# Fitting a helical minibinder to a manganese catalase

The target, a Mn-containing catalase from Eubacteriales: MINYLYHANEPYPEIRVENKNQYYAEILMDDYAGFISEFSAVSQYMYHSLKSVKSIEYLSNMWRNISIVEMHHLDILGQLITLLGGKPIYRGSFSTSCQYWNGNFVYYGDNICNQLNADLKSEYQAIYNYENHICMIDDKYIRENLKRIILDEQIHIKYFESAIKKFC

The starting binder, 81 residues long: SKEYDIYEKLADLIVLLFEYGVKEKEENGMTNDEVVSKALKEPAPEQAKEITEQLFGTDEKLYEKMSLIFNVLITGYEADK

Folding the sequences together gives this model.
């Protein structure tokens, strides 16, 4: 699969921050490894891909390729957290009660349609969280990176909506 | 794209090691920790050995991310059963 099908065509912005800021680093920790996070998305979509490999090859490939885009988002967030003076360890922060990430953050699901609907919901929740963090963070480089990530999540929503229509 | 080659190799490795780990767990009655340790120390499929060498020779951050993702996926798979 060609990766440009699962992410937006706009170039990714420079990975940069205006100044070190521990508060901004903690905000991004929730996006990194909180309940609704890139680490949850990578893990959840890879699991759904693995569970569907023998059932519907199209969906298995779709989930795998979307998870690969989320790995890129995880890398972006980890680099931003580091530049802000944080440590990109696998825990959430404010919205996650500072819990270390674990497998219970993932919705494993019992059938393809429940999995697709959960994944669609997670994409909307991720966009909501990113839009909130853009409002909270007064750093133009971080804002542009989060805006760029949202463009990819909007593409993922279209894939999940189309899959629900076709297979559910 | 070349920048995504690393993520694609990571996904391939996750698939290969997960399938290997599930098979070992079912056939040999291993705990999750035993399966994870074996898969990371002794990647059995030849393709997994090649990908592991390429990834670990190129980016230490990806190795750490791969190890954590694999451990969590295996643990979460068992928790969901």
């Amino acid at each position: 699969m060609i990766n440009y099908l699962y992410h937006a065509n706009e170039p990714y912005p420079e990975i940069r921050v205006e100044n070190k800021n521990q508060y901004y680093a903690e905000i991004l920790m929730d996006d990194y490894a909180g309940f609704i996070s890139e680490f949850s998305a990578v893990s959840q979509y890879m699991y759904h891909s693995l569970k569907s490999v023998k059932s519907i090859e199209y969906l298995s490939n779709m989930w795998r390729n979307i998870s690969i885009v989320e790995m890129h988002h995880l890398d972006i967030l980890g680099q931003l957290i580091t530049l802000l003076g944080g440590k990109p360890i696998y825990r959430g922060s404010f919205s996650t009660s500072c819990q270390y990430w674990n497998g219970n953050f993932v919705y494993y699901g019992d059938n393809i349609c429940n999995q697709l609907n959960a994944d669609l919901k997670s994409e909307y929740q991720a966009i909501y969280n990113y839009e909130n963090h853009i409002c909270m963070i007064d750093d133009k480089y971080i804002r542009e990176n989060l805006k760029r990530i949202i463009l990819d999540e909007q593409i993922h929503i279209k894939y999940f909506e189309s899959a629900i229509k076709k297979f559910c | 794209s070349k920048e995504y080659d690393i993520y694609e190799k990571l996904a391939d490795l996750i698939v290969l090691l997960f399938e290997y780990g599930v098979k070992e767990k079912e056939e040999n009655g291993m705990t999750n920790d035993e399966v994870v340790s074996k898969a990371l120390k002794e990647p059995a499929p030849e393709q997994a050995k090649e990908i592991t060498e390429q990834l670990f020779g190129t980016d230490e951050k990806l190795y750490e991310k791969m190890s954590l993702i694999f451990n969590v996926l295996i643990t979460g798979y068992e928790a969901d059963k």

The site was mostly helical. Binder helix 1 lay along target M46, L50, R64, I68, M71 and H72, while helix 4 met target F39, V42 and Y47 and the loop residues Y90 and W101. Each step tested one mutation against the baseline, the best design up to that point. All structures and changes in binding described here were predicted by computation, not measured.

## The large side chains of helices 1 and 4

The first step changed Y to R at position 7, and predicted binding was far weaker. In helix 1, the tyrosine had rested against target I68, M71 and H72 and hydrogen-bonded to D75. Arginine could in principle pair with that aspartate, but the variant could not be placed reliably on the target, suggesting that the ring's packing mattered.

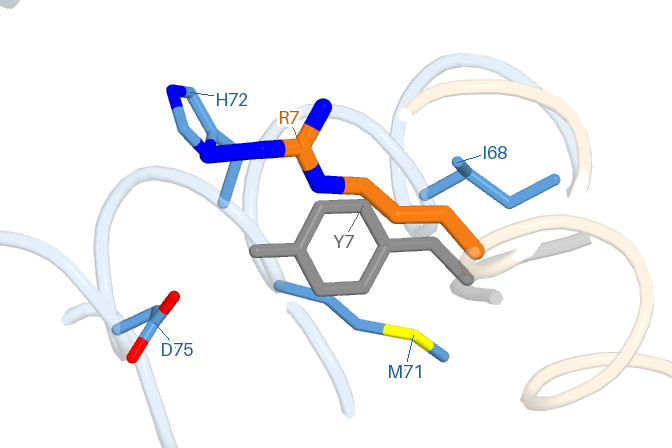
Y to R at binder position 7, with the old side chain in gray, the new one in orange, and target I68, M71, H72 and D75 in blue. Each close-up shows one of several predicted models, with close polar atoms joined by dashes; only those that persist from model to model count as bonds in the text.

With Y to M at position 77, the modelled interaction kept about the strength of the baseline. Both side chains only grazed target Y47 from helix 4, so there was probably little to gain or lose. Binder I69 lost its contact with target F39, and the tyrosine stayed.

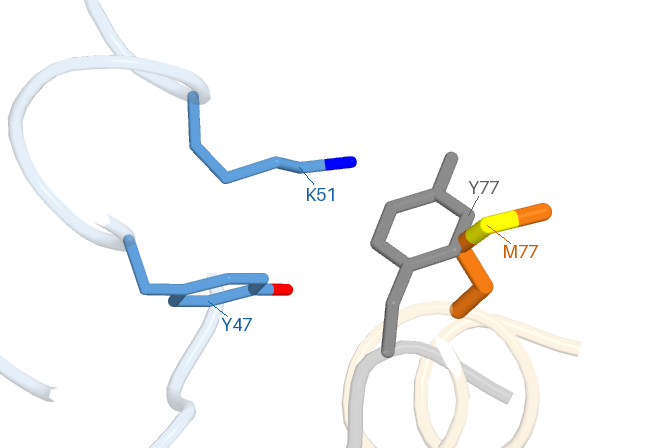
Y to M at binder position 77, beside target Y47 and K51.

Y to I at position 4 left the baseline with a large predicted advantage. This helix 1 tyrosine had touched target N3, H7, I68, V69 and H72, with hydrogen bonds to Y12 and H72. The variant had no dependable bound structure. A short, branched side chain probably could not span the surface that the ring covered.

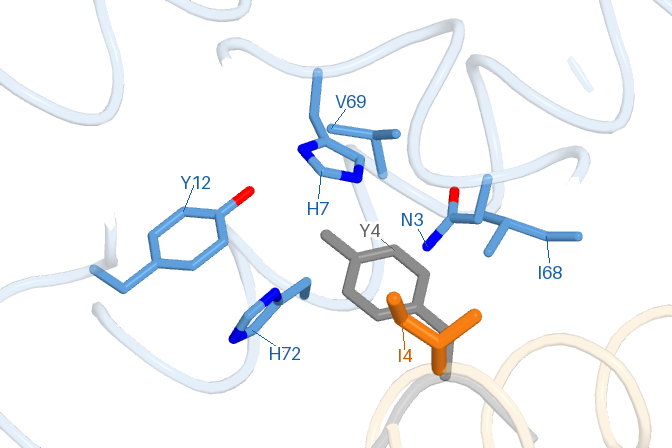
Y to I at binder position 4, among target N3, H7, Y12, I68, V69 and H72.

Changing L to R at position 73 sharply diminished predicted binding. The leucine, in helix 4, had leaned on target Y47, and with arginine no convincing complex emerged. A long, charged side chain was likely a poor match for this largely nonpolar patch.

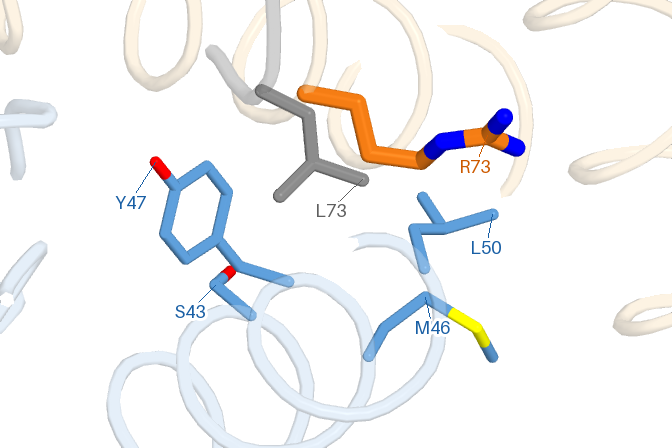
L to R at binder position 73, near target S43, M46, Y47 and L50.

After F to K at position 18, computed binding was much weaker. The phenylalanine had covered target L50 from helix 1, and the lysine variant's placement was uncertain. Trading a broad hydrophobic face for a flexible, charged chain plausibly cost that packing, so the starting design remained the baseline.

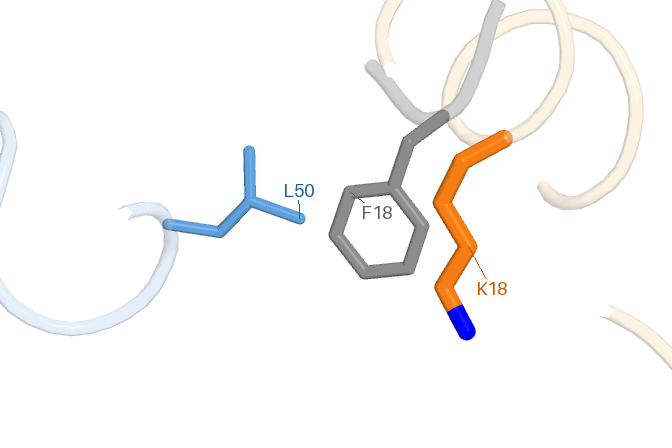
F to K at binder position 18, next to target L50.

## Around target R64 and F39

The variant with D to N at position 12 gained greatly in predicted strength and became the baseline. In helix 1, the aspartate's salt bridge to target R64 gave way to a hydrogen bond from the neutral amide. Elsewhere, binder K65 picked up target F39, while binder Y4 lost target N3. These small shifts did not readily explain so large a gain.

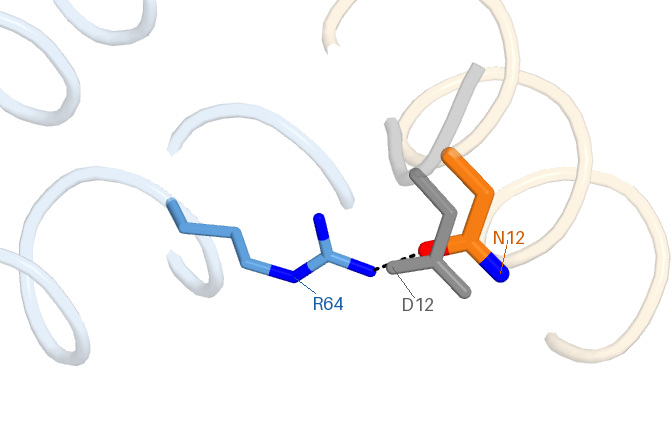
D to N at binder position 12, facing target R64.

For I to V at position 69, the binding prediction heavily favored the baseline. The helix 4 isoleucine had sat against target F39, and the valine variant found no trustworthy binding position. Valine is just one carbon smaller, so the fit here may have depended on that extra reach.

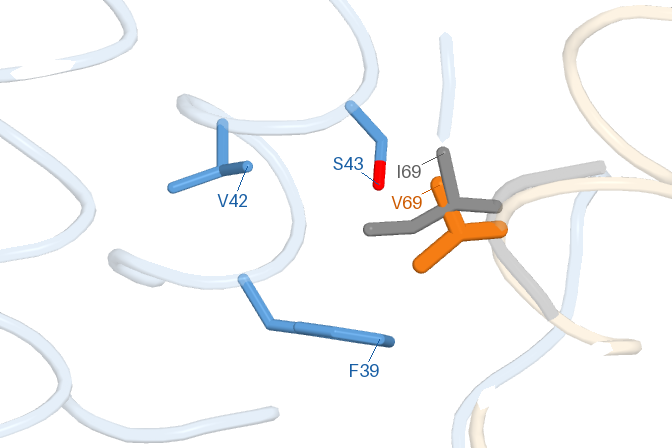
I to V at binder position 69, near target F39, V42 and S43.

Changing K to F at position 65 enhanced predicted binding, and the mutation was carried forward alongside binder N12. The lysine, in helix 4, had lain against target F39 and Y90. Phenylalanine kept both and reached L74, while binder I69 and V72 gained contact with target S43. A ring probably suited these aromatic and aliphatic neighbors better than a chain with a charged tip.

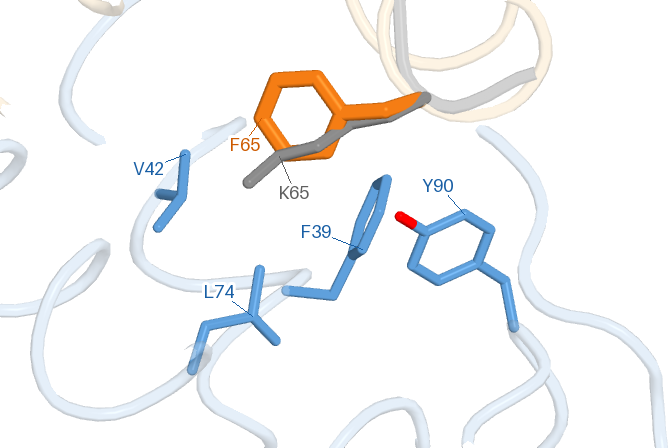
K to F at binder position 65, among target F39, V42, L74 and Y90.

## Along the face of helix 1

After A to L at position 11, expected binding was weaker, and the alanine was retained. It had touched only target I68, whereas leucine reached M46, R64, I68 and M71. Touching more residues did not mean fitting better: the larger side chain may have crowded a spot where the helices ran close together.

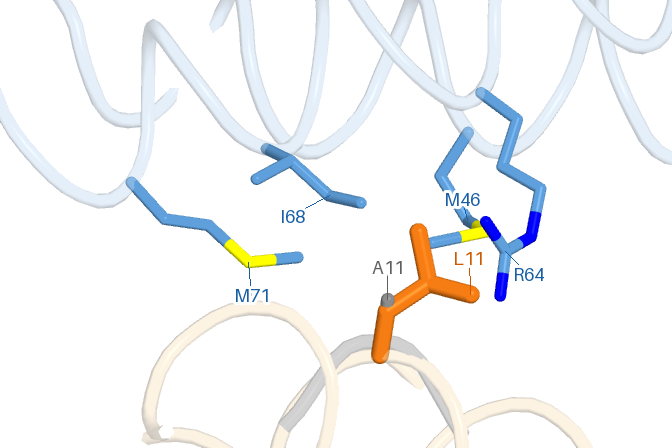
A to L at binder position 11, among target M46, R64, I68 and M71.

The variant with F to W at position 18 roughly matched the baseline's modelled strength and was not adopted. Tryptophan lay on target L50 as phenylalanine had, though binder V72 lost target S43. Together with the lysine result, this suggested that a hydrophobic ring was useful here and that enlarging it added little.

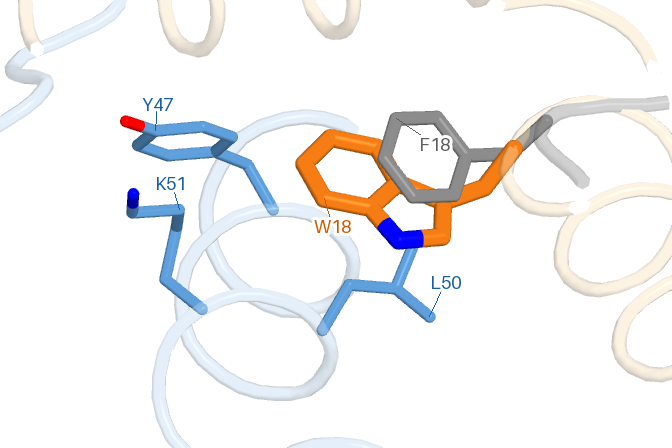
F to W at binder position 18, near target Y47, L50 and K51.

Y to F at position 4 tied with the baseline in predicted binding, so tyrosine stayed. Phenylalanine gave up the hydrogen bonds to target Y12 and H72 and the contact with I68, but packed against H7, Y12, V69 and H72. Given how isoleucine had fared, the ring appeared to matter more than its hydroxyl.

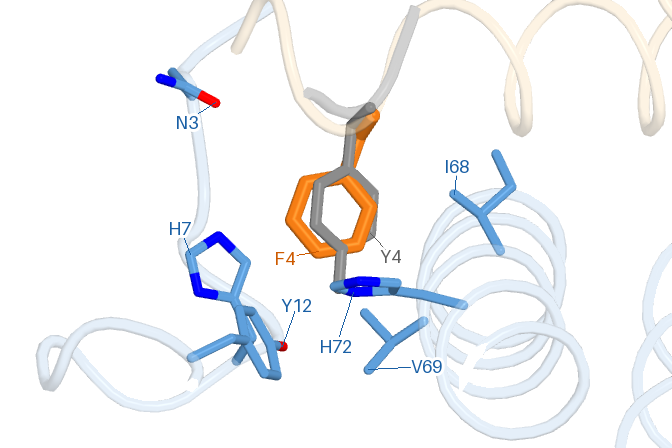
Y to F at binder position 4, among target N3, H7, Y12, I68, V69 and H72.

## The polar rim

Changing K to N at position 61 preserved predicted binding, leaving the baseline in place. From helix 4, the lysine had hydrogen-bonded to target Y32 and the backbone of P88, and brushed against Y90. The shorter asparagine made no lasting contact. Those bonds were apparently worth little, perhaps because water competes well for polar groups at an interface's edge.

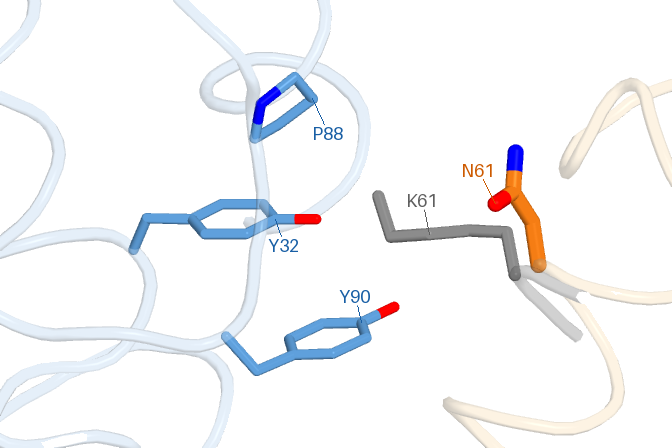
K to N at binder position 61, near target Y32, P88 and Y90.

Computed binding after N to R at position 12 was about the same, and asparagine was kept. The hydrogen bond to target R64 was replaced by two positive charges close together. Binder E8 also lost its salt bridge to that arginine, while binder A11 gained target M71. The contacts did not clearly explain why the like charges were tolerated.

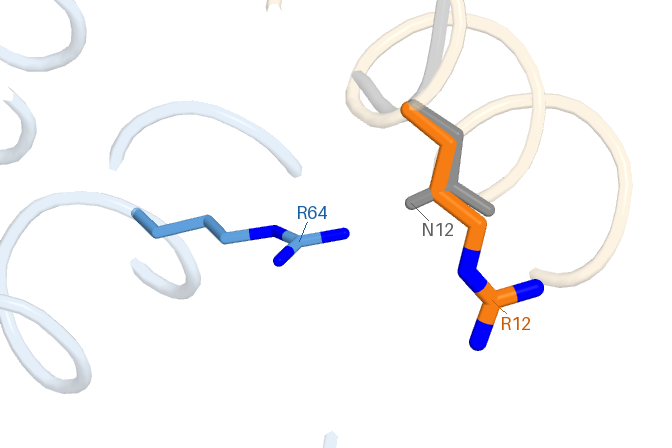
N to R at binder position 12, facing target R64.

With K to R at position 61, the interaction held its predicted strength, and the baseline stood. Arginine reproduced the hydrogen bonds to target Y32 and the P88 backbone but dropped the packing on Y90. With three residues faring alike, this position seemed to contribute little.

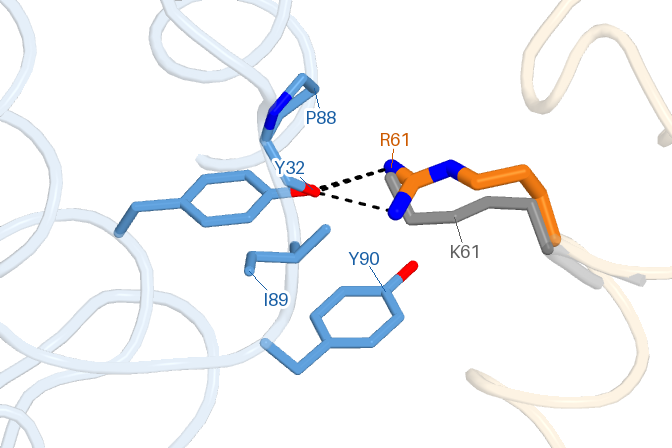
K to R at binder position 61, near target Y32, P88, I89 and Y90.

N to D at position 12 drew level with the baseline in modelled binding and was not taken up. It restored the original salt bridge to target R64 in place of the hydrogen bond. The opposite swap had brought a large predicted gain, but that was before binder F65 was present. The benefit of asparagine may have depended on its context, and the contacts did not settle the matter.

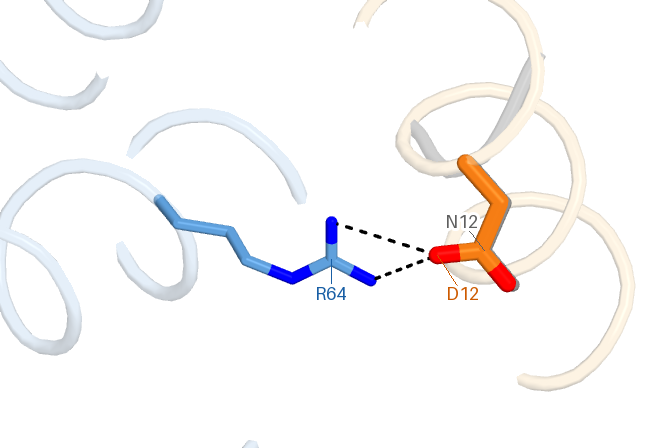
N to D at binder position 12, facing target R64.

Changing E to N at position 3 left expected binding essentially intact, and glutamate remained. Near the start of helix 1, it had only skimmed target Y12 and H72. Asparagine held no persistent contact, although binder K2 came to rest on target Y12. The position was probably too peripheral to matter much.

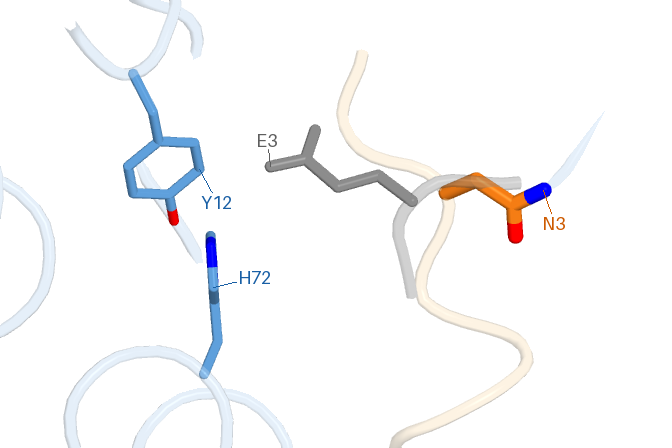
E to N at binder position 3, near target Y12 and H72.

After E to Q at position 64, predicted binding was about the same, and the baseline was unchanged. Both side chains lay against target Y90 from helix 4. Their shapes are nearly identical, so the contact likely did not depend on charge.

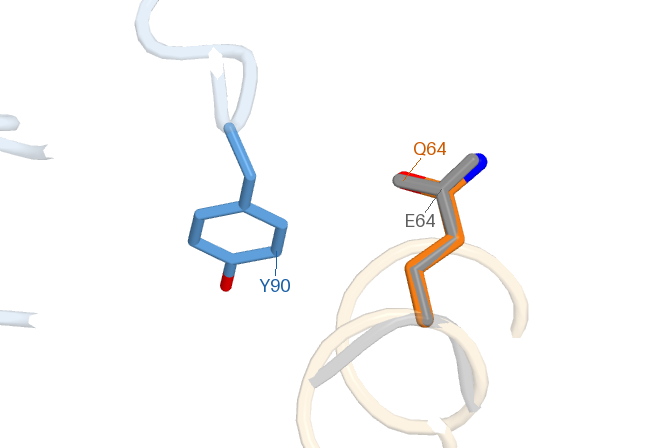
E to Q at binder position 64, beside target Y90.

## The interface as a whole

The best design carried two mutations, D to N at position 12 and K to F at position 65. It was predicted to bind far more strongly than the start, with a confidently modelled interface.

Its sequence: SKEYDIYEKLANLIVLLFEYGVKEKEENGMTNDEVVSKALKEPAPEQAKEITEQLFGTDEKLYEFMSLIFNVLITGYEADK

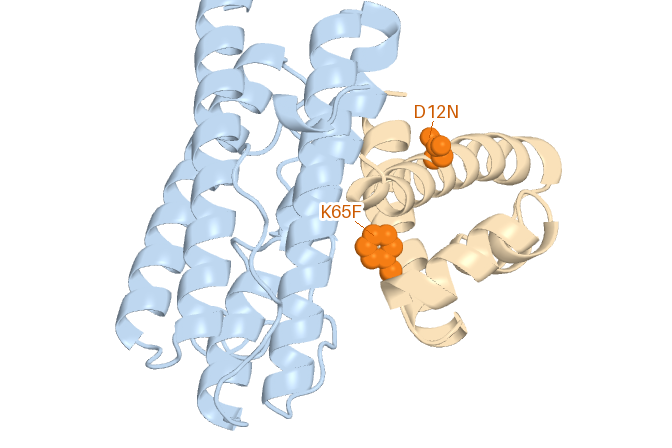
The final complex, with the target in pale blue, the binder in pale orange, and the side chains that differ from the start as orange spheres.

On helix 1, the predictions favored aromatic rings: Y or F at position 4 against target H7, V69 and H72, Y at 7 against target M71, H72 and D75, and F or W at 18 over target L50. Position 11, facing target I68, did better with small alanine than with leucine.

On helix 4, they favored hydrophobic packing: F at 65 against target F39, L74 and Y90, I at 69 against target F39 and S43, and L at 73 against target Y47 and L50. Binder L68 and V72 extended that surface toward target W101, but were never varied.

Binder positions 3, 61, 64 and 77 tolerated the substitutions tried. At 12, facing target R64, asparagine was a reasonable choice, though aspartate and arginine matched it once binder F65 was in place. The predictions argued most strongly against long, positively charged side chains at binder positions 7, 18 and 73, replacing the ring at 4 with isoleucine, and shortening the isoleucine at 69.